Engineer: The site is a mostly helical surface where leucines and methionines lie among acidic side chains, so a binder has to cover greasy patches without burying charges unpaired. The target is a carrier domain-containing protein from Streptomyces.

Target sequence: MDAEREARIAEVAVKARPLWAEHRDSGVLQEFLKEIGCDSVDAVMVTRQVVKCSLGEAQEMFLTAPCRATELAAHNALMDALERSQGAT

Starting binder: GVKVSEKELEKLIEELSEAWGVPKEFLRKKFSDPKLYEAAAEFLKSGNLVEMLVYYMKQAPGKKPPKHVKKLLDRAKRVGKLSRKEAKSQ

A model of the two together, with the target as the first chain:
């Protein structure tokens, strides 16, 4: 991981930490991260730092957040499309 | 239609090729199909969960994944096995 990415993650974590401390709510945290454009690995890494949980727990919080339902649906749609394409070529 | 950068699509192809053990050219052919390209483009614009899952596999090998992480990992493994079969038949 490069220094620019680490600095960005740290900067976001500073902003997210008071929100987590006040609400202790996974959905609130993930909605904030989505709103500011923090996605995928970056969002998971911020979640891990702020919540002080395991990588798996941070990814679970991301995947179960209602605001990330679009990402999950798009992932599943891609997997569905790849499965449906078997034998078509 | 939805479009993504060539770099983003190539990154996805590299990640899937490594994770699934299929040739990159097999995946490039797949994503040249407009329906598959559109699905990949929507996926990349919404957030690349493959990158997240690959990151998990590299950082937490041998650890039991939580329920929803496991669901996505298991689905991806199943699609990967099917893709390997198809690639070998070509």

How does the binder sit?

Analyst: Mainly its fourth and fifth helices lie against the target, while the earlier helices reach the stretch around target Leu78 and Leu82. All structures and outcomes here are computed, not measured, and may be mistaken.

Engineer: Each step is compared with the template, the best design so far. What about E42V? Binder Glu42, in helix 3, only grazes target Ala74.

Analyst: It comes out ahead in the prediction and becomes the template. Val42 grazes Ala74 too, so contacts do not explain the gain. Removing an acid near an acidic target may help.

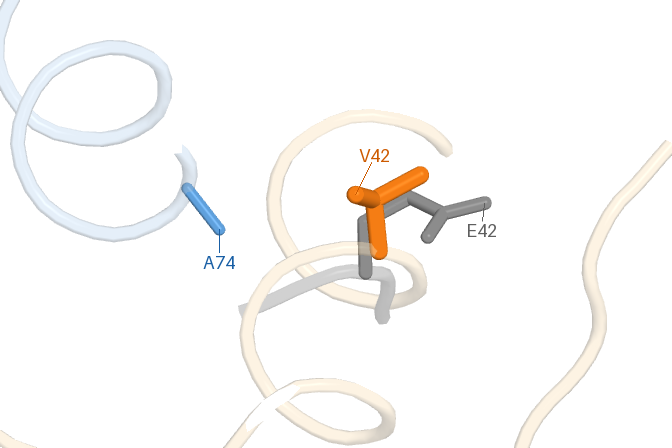
E42V beside target Ala74, with the old side chain gray, the new one orange and target residues blue. Only one of the repeated predictions is pictured each time, with dashes for its possible hydrogen bonds; the description keeps to bonds found in a majority of the models.

Engineer: And L49F+L53F+L82T? In helix 4, Leu49 rests on target Phe62, Glu71, Leu72 and His75, and Leu53 brushes His75. Binder Leu82, in helix 5, meets target Gln86.

Analyst: Predicted binding is much weaker. The new residues keep those partners, but binder Lys30, Phe31 and Asn48 lose contacts with target Ser85, Leu82 and Ser40, respectively. The binder may sit differently, though no single mutation can be blamed.

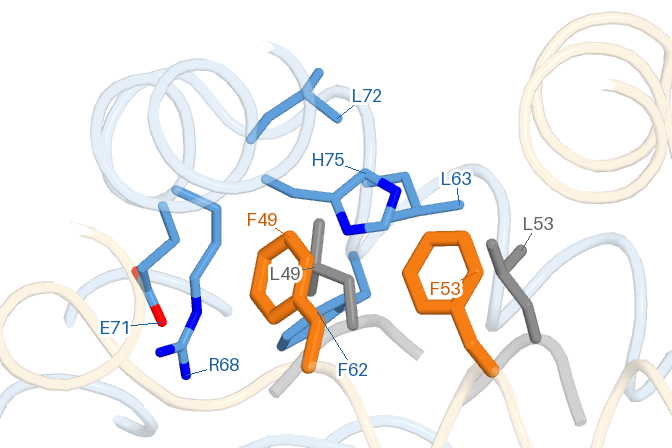
L49F and L53F with target Phe62, Glu71, Leu72 and His75.

Engineer: What does K29R+D33N+F43S do? Lys29 in helix 2 and Asp33 in the following loop have no steady partners, while Phe43 in helix 3 covers target Ala74, His75 and Leu78.

Analyst: This design is superior by the score, and all three mutations carry forward. Arg29 reaches target Thr89, Asn33 grazes Ala88, and Ser43 keeps only Leu78. Binder Leu72 and Arg75 gain packing on target His75 and Asp80, while Lys30 and Val79 lose some. Removing the ring may let helix 5 settle, but the credit belongs to the set.

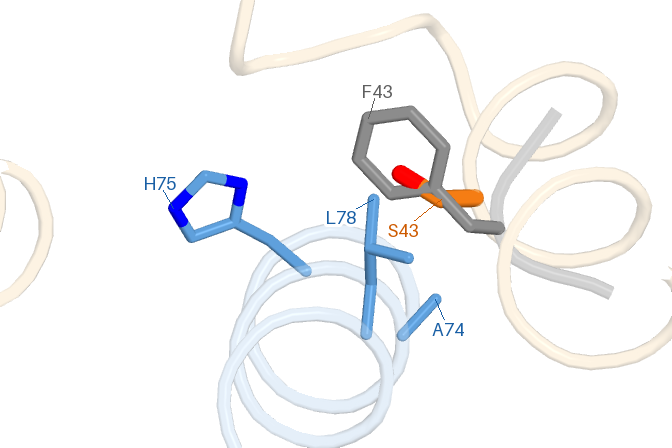
F43S with target Ala74, His75 and Leu78.

Engineer: Next is S83M. Ser83, in helix 5, has no lasting target contact.

Analyst: The prediction is about level, so the template stays. Met83 reaches target Leu82, but a hydrophobic contact at this edge apparently adds little.

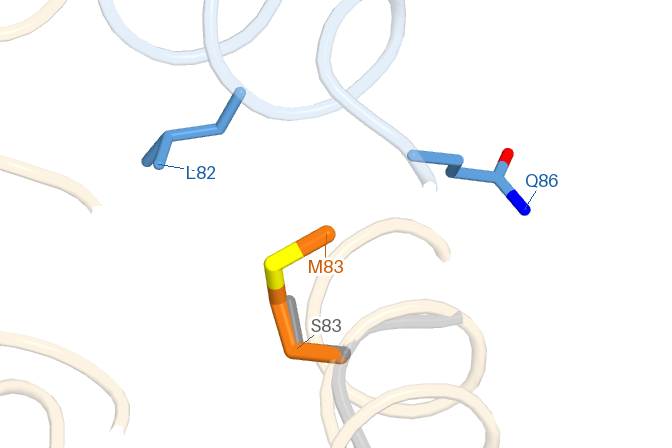
S83M near target Leu82 and Gln86.

Engineer: K35E reverses a charge in helix 3, where Lys35 holds nothing on the target. Does it matter?

Analyst: Predicted binding is essentially unchanged, and Lys35 stays. Glu35 finds no steady partner either, so the side chain probably faces solvent.

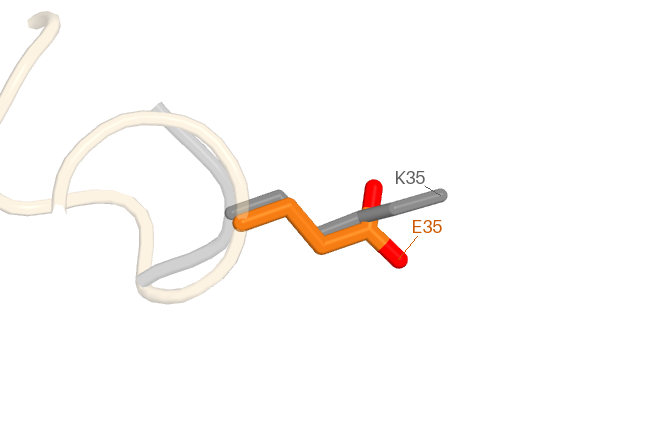
K35E, with no target residue close enough to be drawn.

Engineer: How about F31E? Phe31, in helix 2, lies against target Leu78 and Leu82.

Analyst: It falls far behind in the prediction, and no reliable pose emerges. The likely cause is that a carboxylate pays heavily to shed water beside two leucines and cannot replace the ring's nonpolar surface.

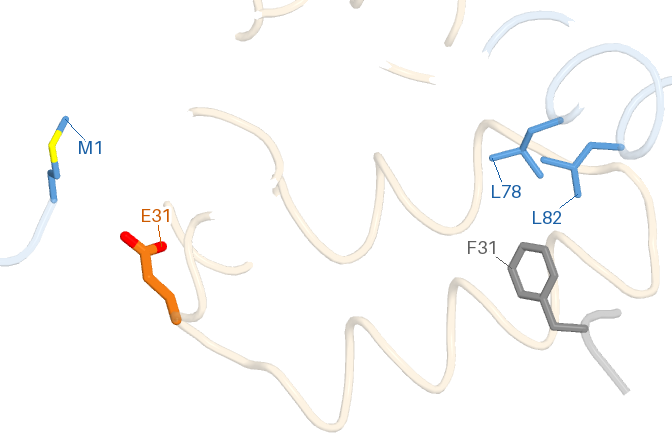
F31E laid onto the template's pose, with target Met1, Leu78 and Leu82.

Engineer: And P66K? Pro66, in the loop before helix 5, sits against target Gly56 and Glu60.

Analyst: The variant is expected to be a much weaker binder, and its placement is uncertain. Lysine might seem suited to a nearby glutamate, but proline's compact, rigid ring probably both fits against Gly56 and shapes the start of the helix.

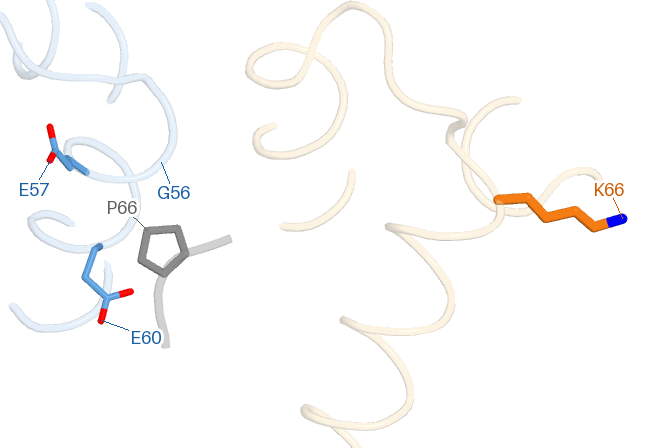
P66K laid onto the template's pose, with target Gly56, Glu57 and Glu60.

Engineer: Consider R29K+L49F+V69I. Arg29 touches target Thr89, and Leu49 touches Phe62, Glu71 and His75. Val69, in helix 5, leans on target Gln59 and makes a backbone hydrogen bond to Glu60.

Analyst: It is far inferior by the score. Lys29 lets go of Thr89. Phe49 adds target Leu63 and Leu72, and Ile69 adds Leu63, but binder Leu72 and Val79 lose target His75 and Met79. The added bulk may displace helix 5. L49F has appeared in two poor combinations, but without a test alone it is only a suspect.

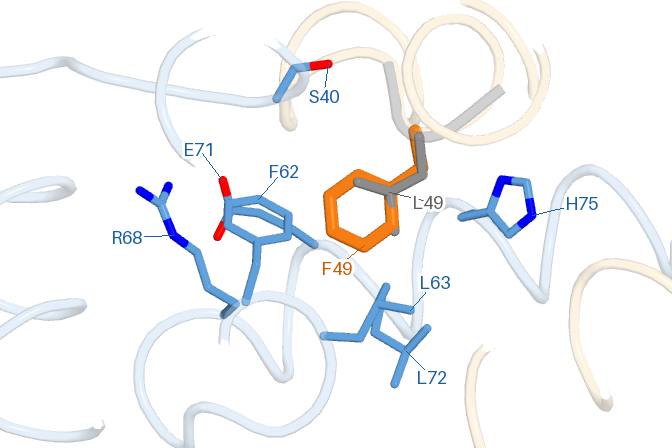
L49F with target Phe62, Leu63, Glu71, Leu72 and His75.

Engineer: What happens with A39G+A76I+V79N? Ala39, in helix 3, rests on target Leu78. In helix 5, Ala76 skims target Met79 and Val79 presses against it.

Analyst: Predicted binding is far weaker, with no dependable pose. Glycine can loosen a helix, isoleucine may crowd a tight spot, and asparagine puts an amide against methionine. Any of these could be responsible.

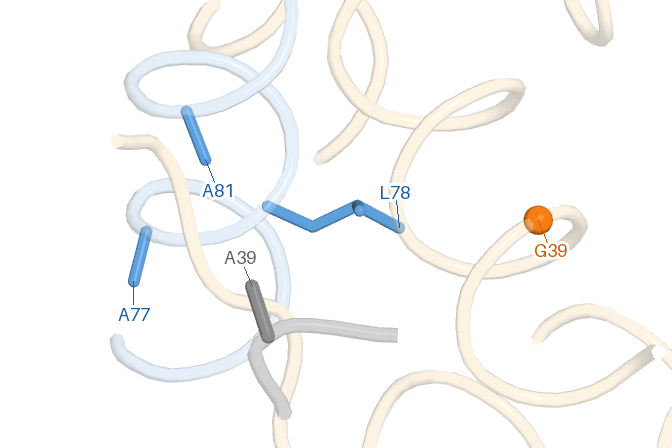
A39G laid onto the template's pose, with target Ala77, Leu78 and Ala81.

Engineer: Now K35E+Q59N+A60S. Binder Gln59, in helix 4, contacts target Leu55, while Lys35 and the loop residue Ala60 lack steady partners.

Analyst: The score hardly moves, and the template stands. Glu35 now forms a salt bridge with target Arg84, and Asn59 and Ser60 only brush Leu55. An exposed ion pair may be worth little, or it may offset the lost packing.

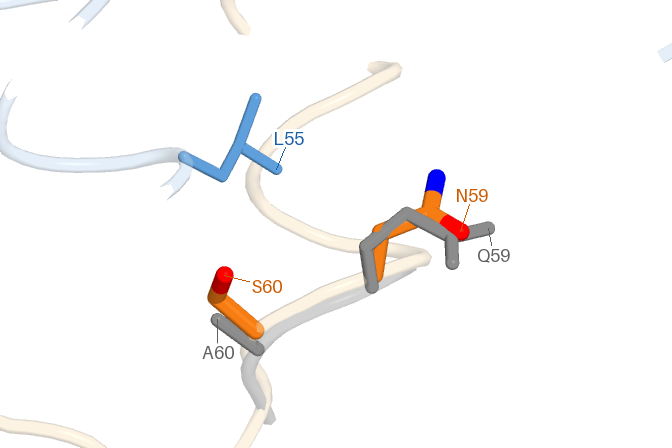
Q59N and A60S beside target Leu55.

Engineer: What about L49M alone, in place of the leucine against target Phe62, Glu71 and His75?

Analyst: It comes out roughly even in the prediction, so leucine remains. Met49 keeps Glu71 and His75 and trades Phe62 for target Leu63 and Leu72. A flexible hydrophobic chain seems able to fill this pocket another way.

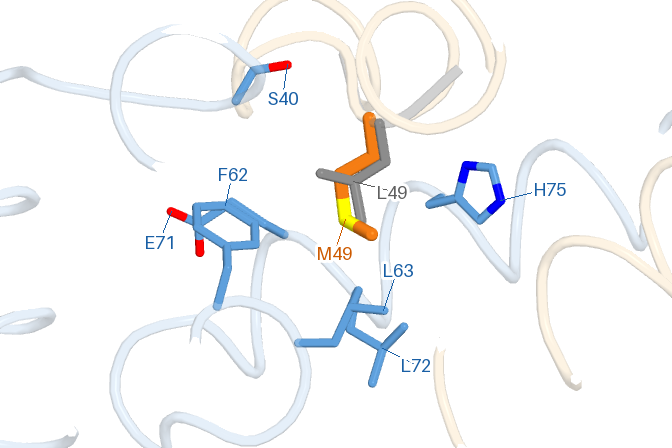
L49M among target Phe62, Leu63, Glu71, Leu72 and His75.

Engineer: And R75N? Arg75, in helix 5, lies along target Met79 and Asp80 and forms salt bridges with Asp80 and Glu83.

Analyst: That comes out far behind in the prediction. Asn75 ends up by target Leu55, on another part of the surface, and binder Lys30, Phe31 and Leu49 each lose a contact. A short, neutral side chain cannot bridge the acids, which probably frees the binder to shift.

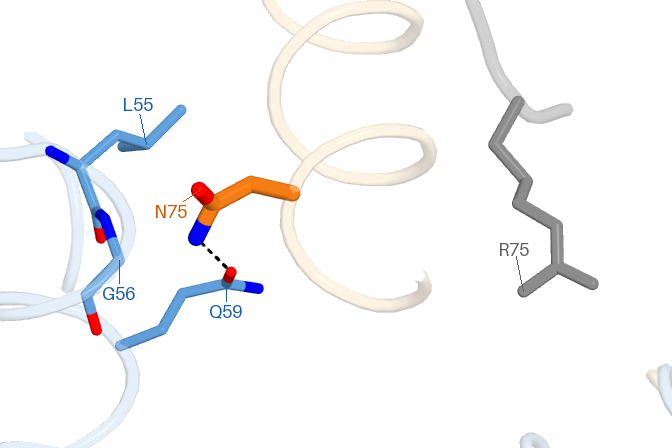
R75N with the old binder laid onto the new pose, near target Leu55, Gly56 and Gln59.

Engineer: R75K replaces the same arginine, the partner of target Asp80 and Glu83, with another positive residue. How does it fare?

Analyst: Predicted binding is again much weaker. Lys75 retains the packing and the Asp80 salt bridge, but misses Glu83. Charge alone therefore seems insufficient: arginine's broad guanidinium group can engage both acids at once.

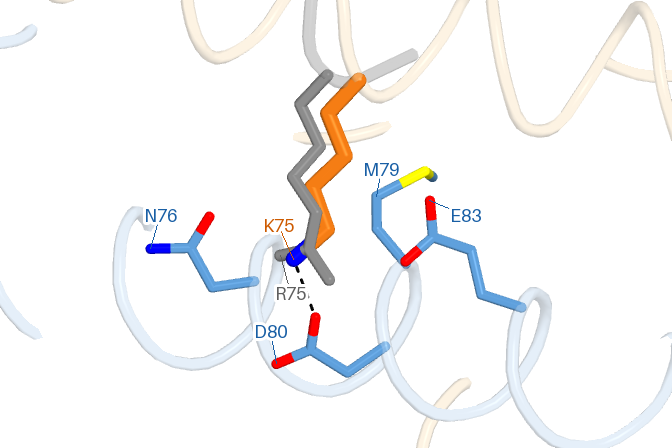
R75K with target Asn76, Met79, Asp80 and Glu83.

Engineer: What of L49Y, again replacing the leucine on target Phe62, Glu71 and His75?

Analyst: It is about equal by the score and is not adopted. Tyr49 keeps those partners, adds target Leu63 and Leu72, and hydrogen-bonds to Glu71, while binder Val79 loses target Met79. A ring can apparently fit, so size alone cannot explain the earlier designs with Phe49.

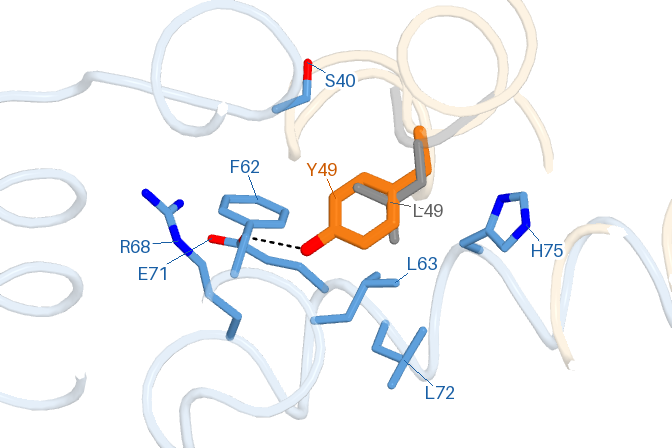
L49Y with target Phe62, Leu63, Glu71, Leu72 and His75.

Engineer: Take E38Q+S46F+Q59N. In helix 3, Glu38 has no steady contact and Ser46 meets target Glu71. Binder Gln59 rests on target Leu55.

Analyst: Predicted binding is much the same, leaving the template in place. Phe46 spreads over target Thr70, Glu71 and Ala74, Gln38 remains free, and Asn59 loosens from Leu55. These positions look tolerant, though opposing effects could cancel.

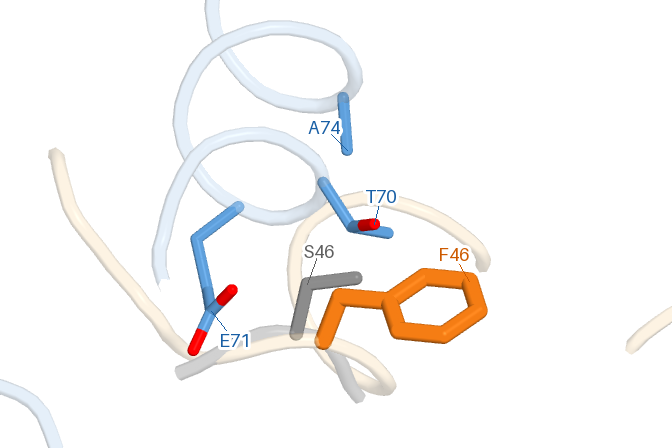
S46F with target Thr70, Glu71 and Ala74.

Engineer: And V42L+P66A+K67L? Val42 grazes target Ala74, Pro66 sits on Gly56 and Glu60, and Lys67, in helix 5, just reaches Glu60.

Analyst: This is expected to be a far weaker binder. Leu42 still grazes Ala74, but Ala66 hardly reaches its partners and Leu67 has none. Binder Val69 loses its backbone bond to Glu60, and Tyr56 and Leu49 lose target Gly56 and Glu71. That fits a structural role for proline, although the other mutations may contribute.

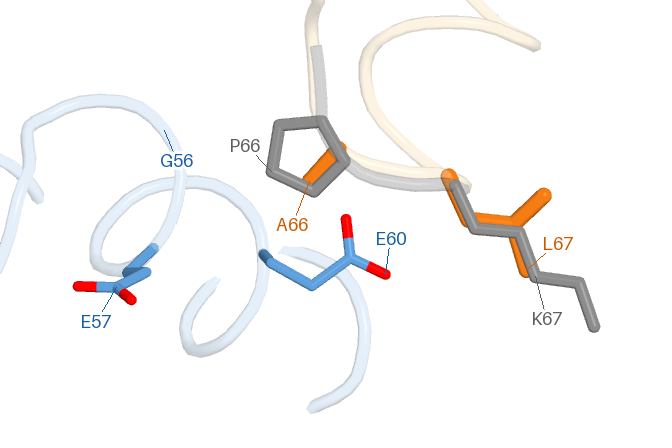
P66A and K67L with target Gly56, Glu57 and Glu60.

Engineer: How does L49I+R75S+E86R do? Leu49 contacts target Phe62, Glu71 and His75, and Arg75 bridges Asp80 and Glu83. Glu86, in helix 5, touches target Gln86 and hydrogen-bonds to the Gly87 backbone.

Analyst: It is markedly inferior by the score, and the complex has no trustworthy arrangement. Losing Arg75 could be enough, given its single replacements, so this says little about Ile49 or Arg86.

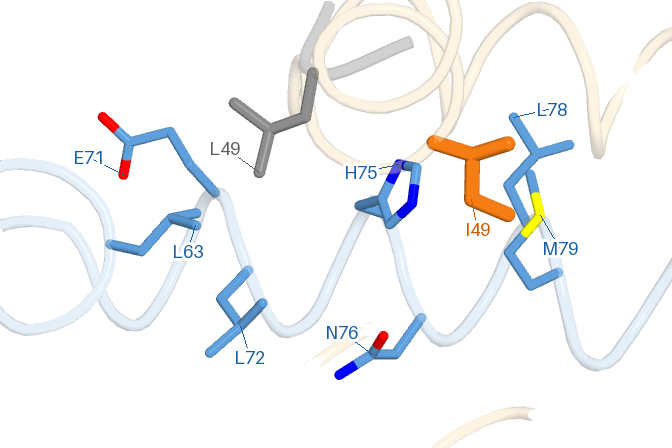
L49I laid onto the template's pose, with target Leu63, Glu71, Leu72 and His75.

Engineer: Which design is best overall?

Analyst: The one carrying K29R+D33N+E42V+F43S. It comes out far ahead of the start in the prediction, with a confidently modelled interface.

Final binder: GVKVSEKELEKLIEELSEAWGVPKEFLRRKFSNPKLYEAAAVSLKSGNLVEMLVYYMKQAPGKKPPKHVKKLLDRAKRVGKLSRKEAKSQ

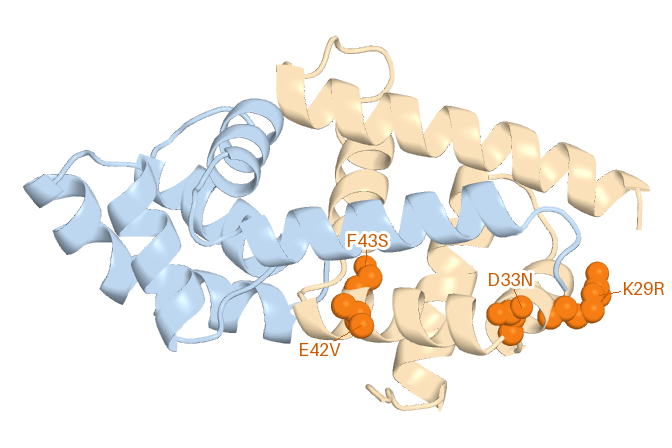
The whole final complex, with the target pale blue, the binder pale orange and side chains that differ from the start as orange spheres.

Engineer: So what does this target want from a binder?

Analyst: The predictions favor arginine at binder position 75, spanning target Asp80 and Glu83, a nonpolar side chain like Phe31 against target Leu78 and Leu82, and proline at 66 beside target Gly56 and Glu60. Binder position 49 accepts leucine, methionine or tyrosine. Binder Trp20, Met52, Tyr55, Tyr56 and Leu72 supply further hydrophobic packing, and His68 hydrogen-bonds to target Glu60, though none of these is varied.

The predictions also favor valine over glutamate at binder position 42, and Ser43 together with Arg29 and Asn33. They weigh against an acid at 31, lysine at 66, and even lysine in place of Arg75. Extra contacts around the rim, at 35, 46 or 83, bring no predicted gain in the designs tried, so preserving the central packing and the paired salt bridges comes first.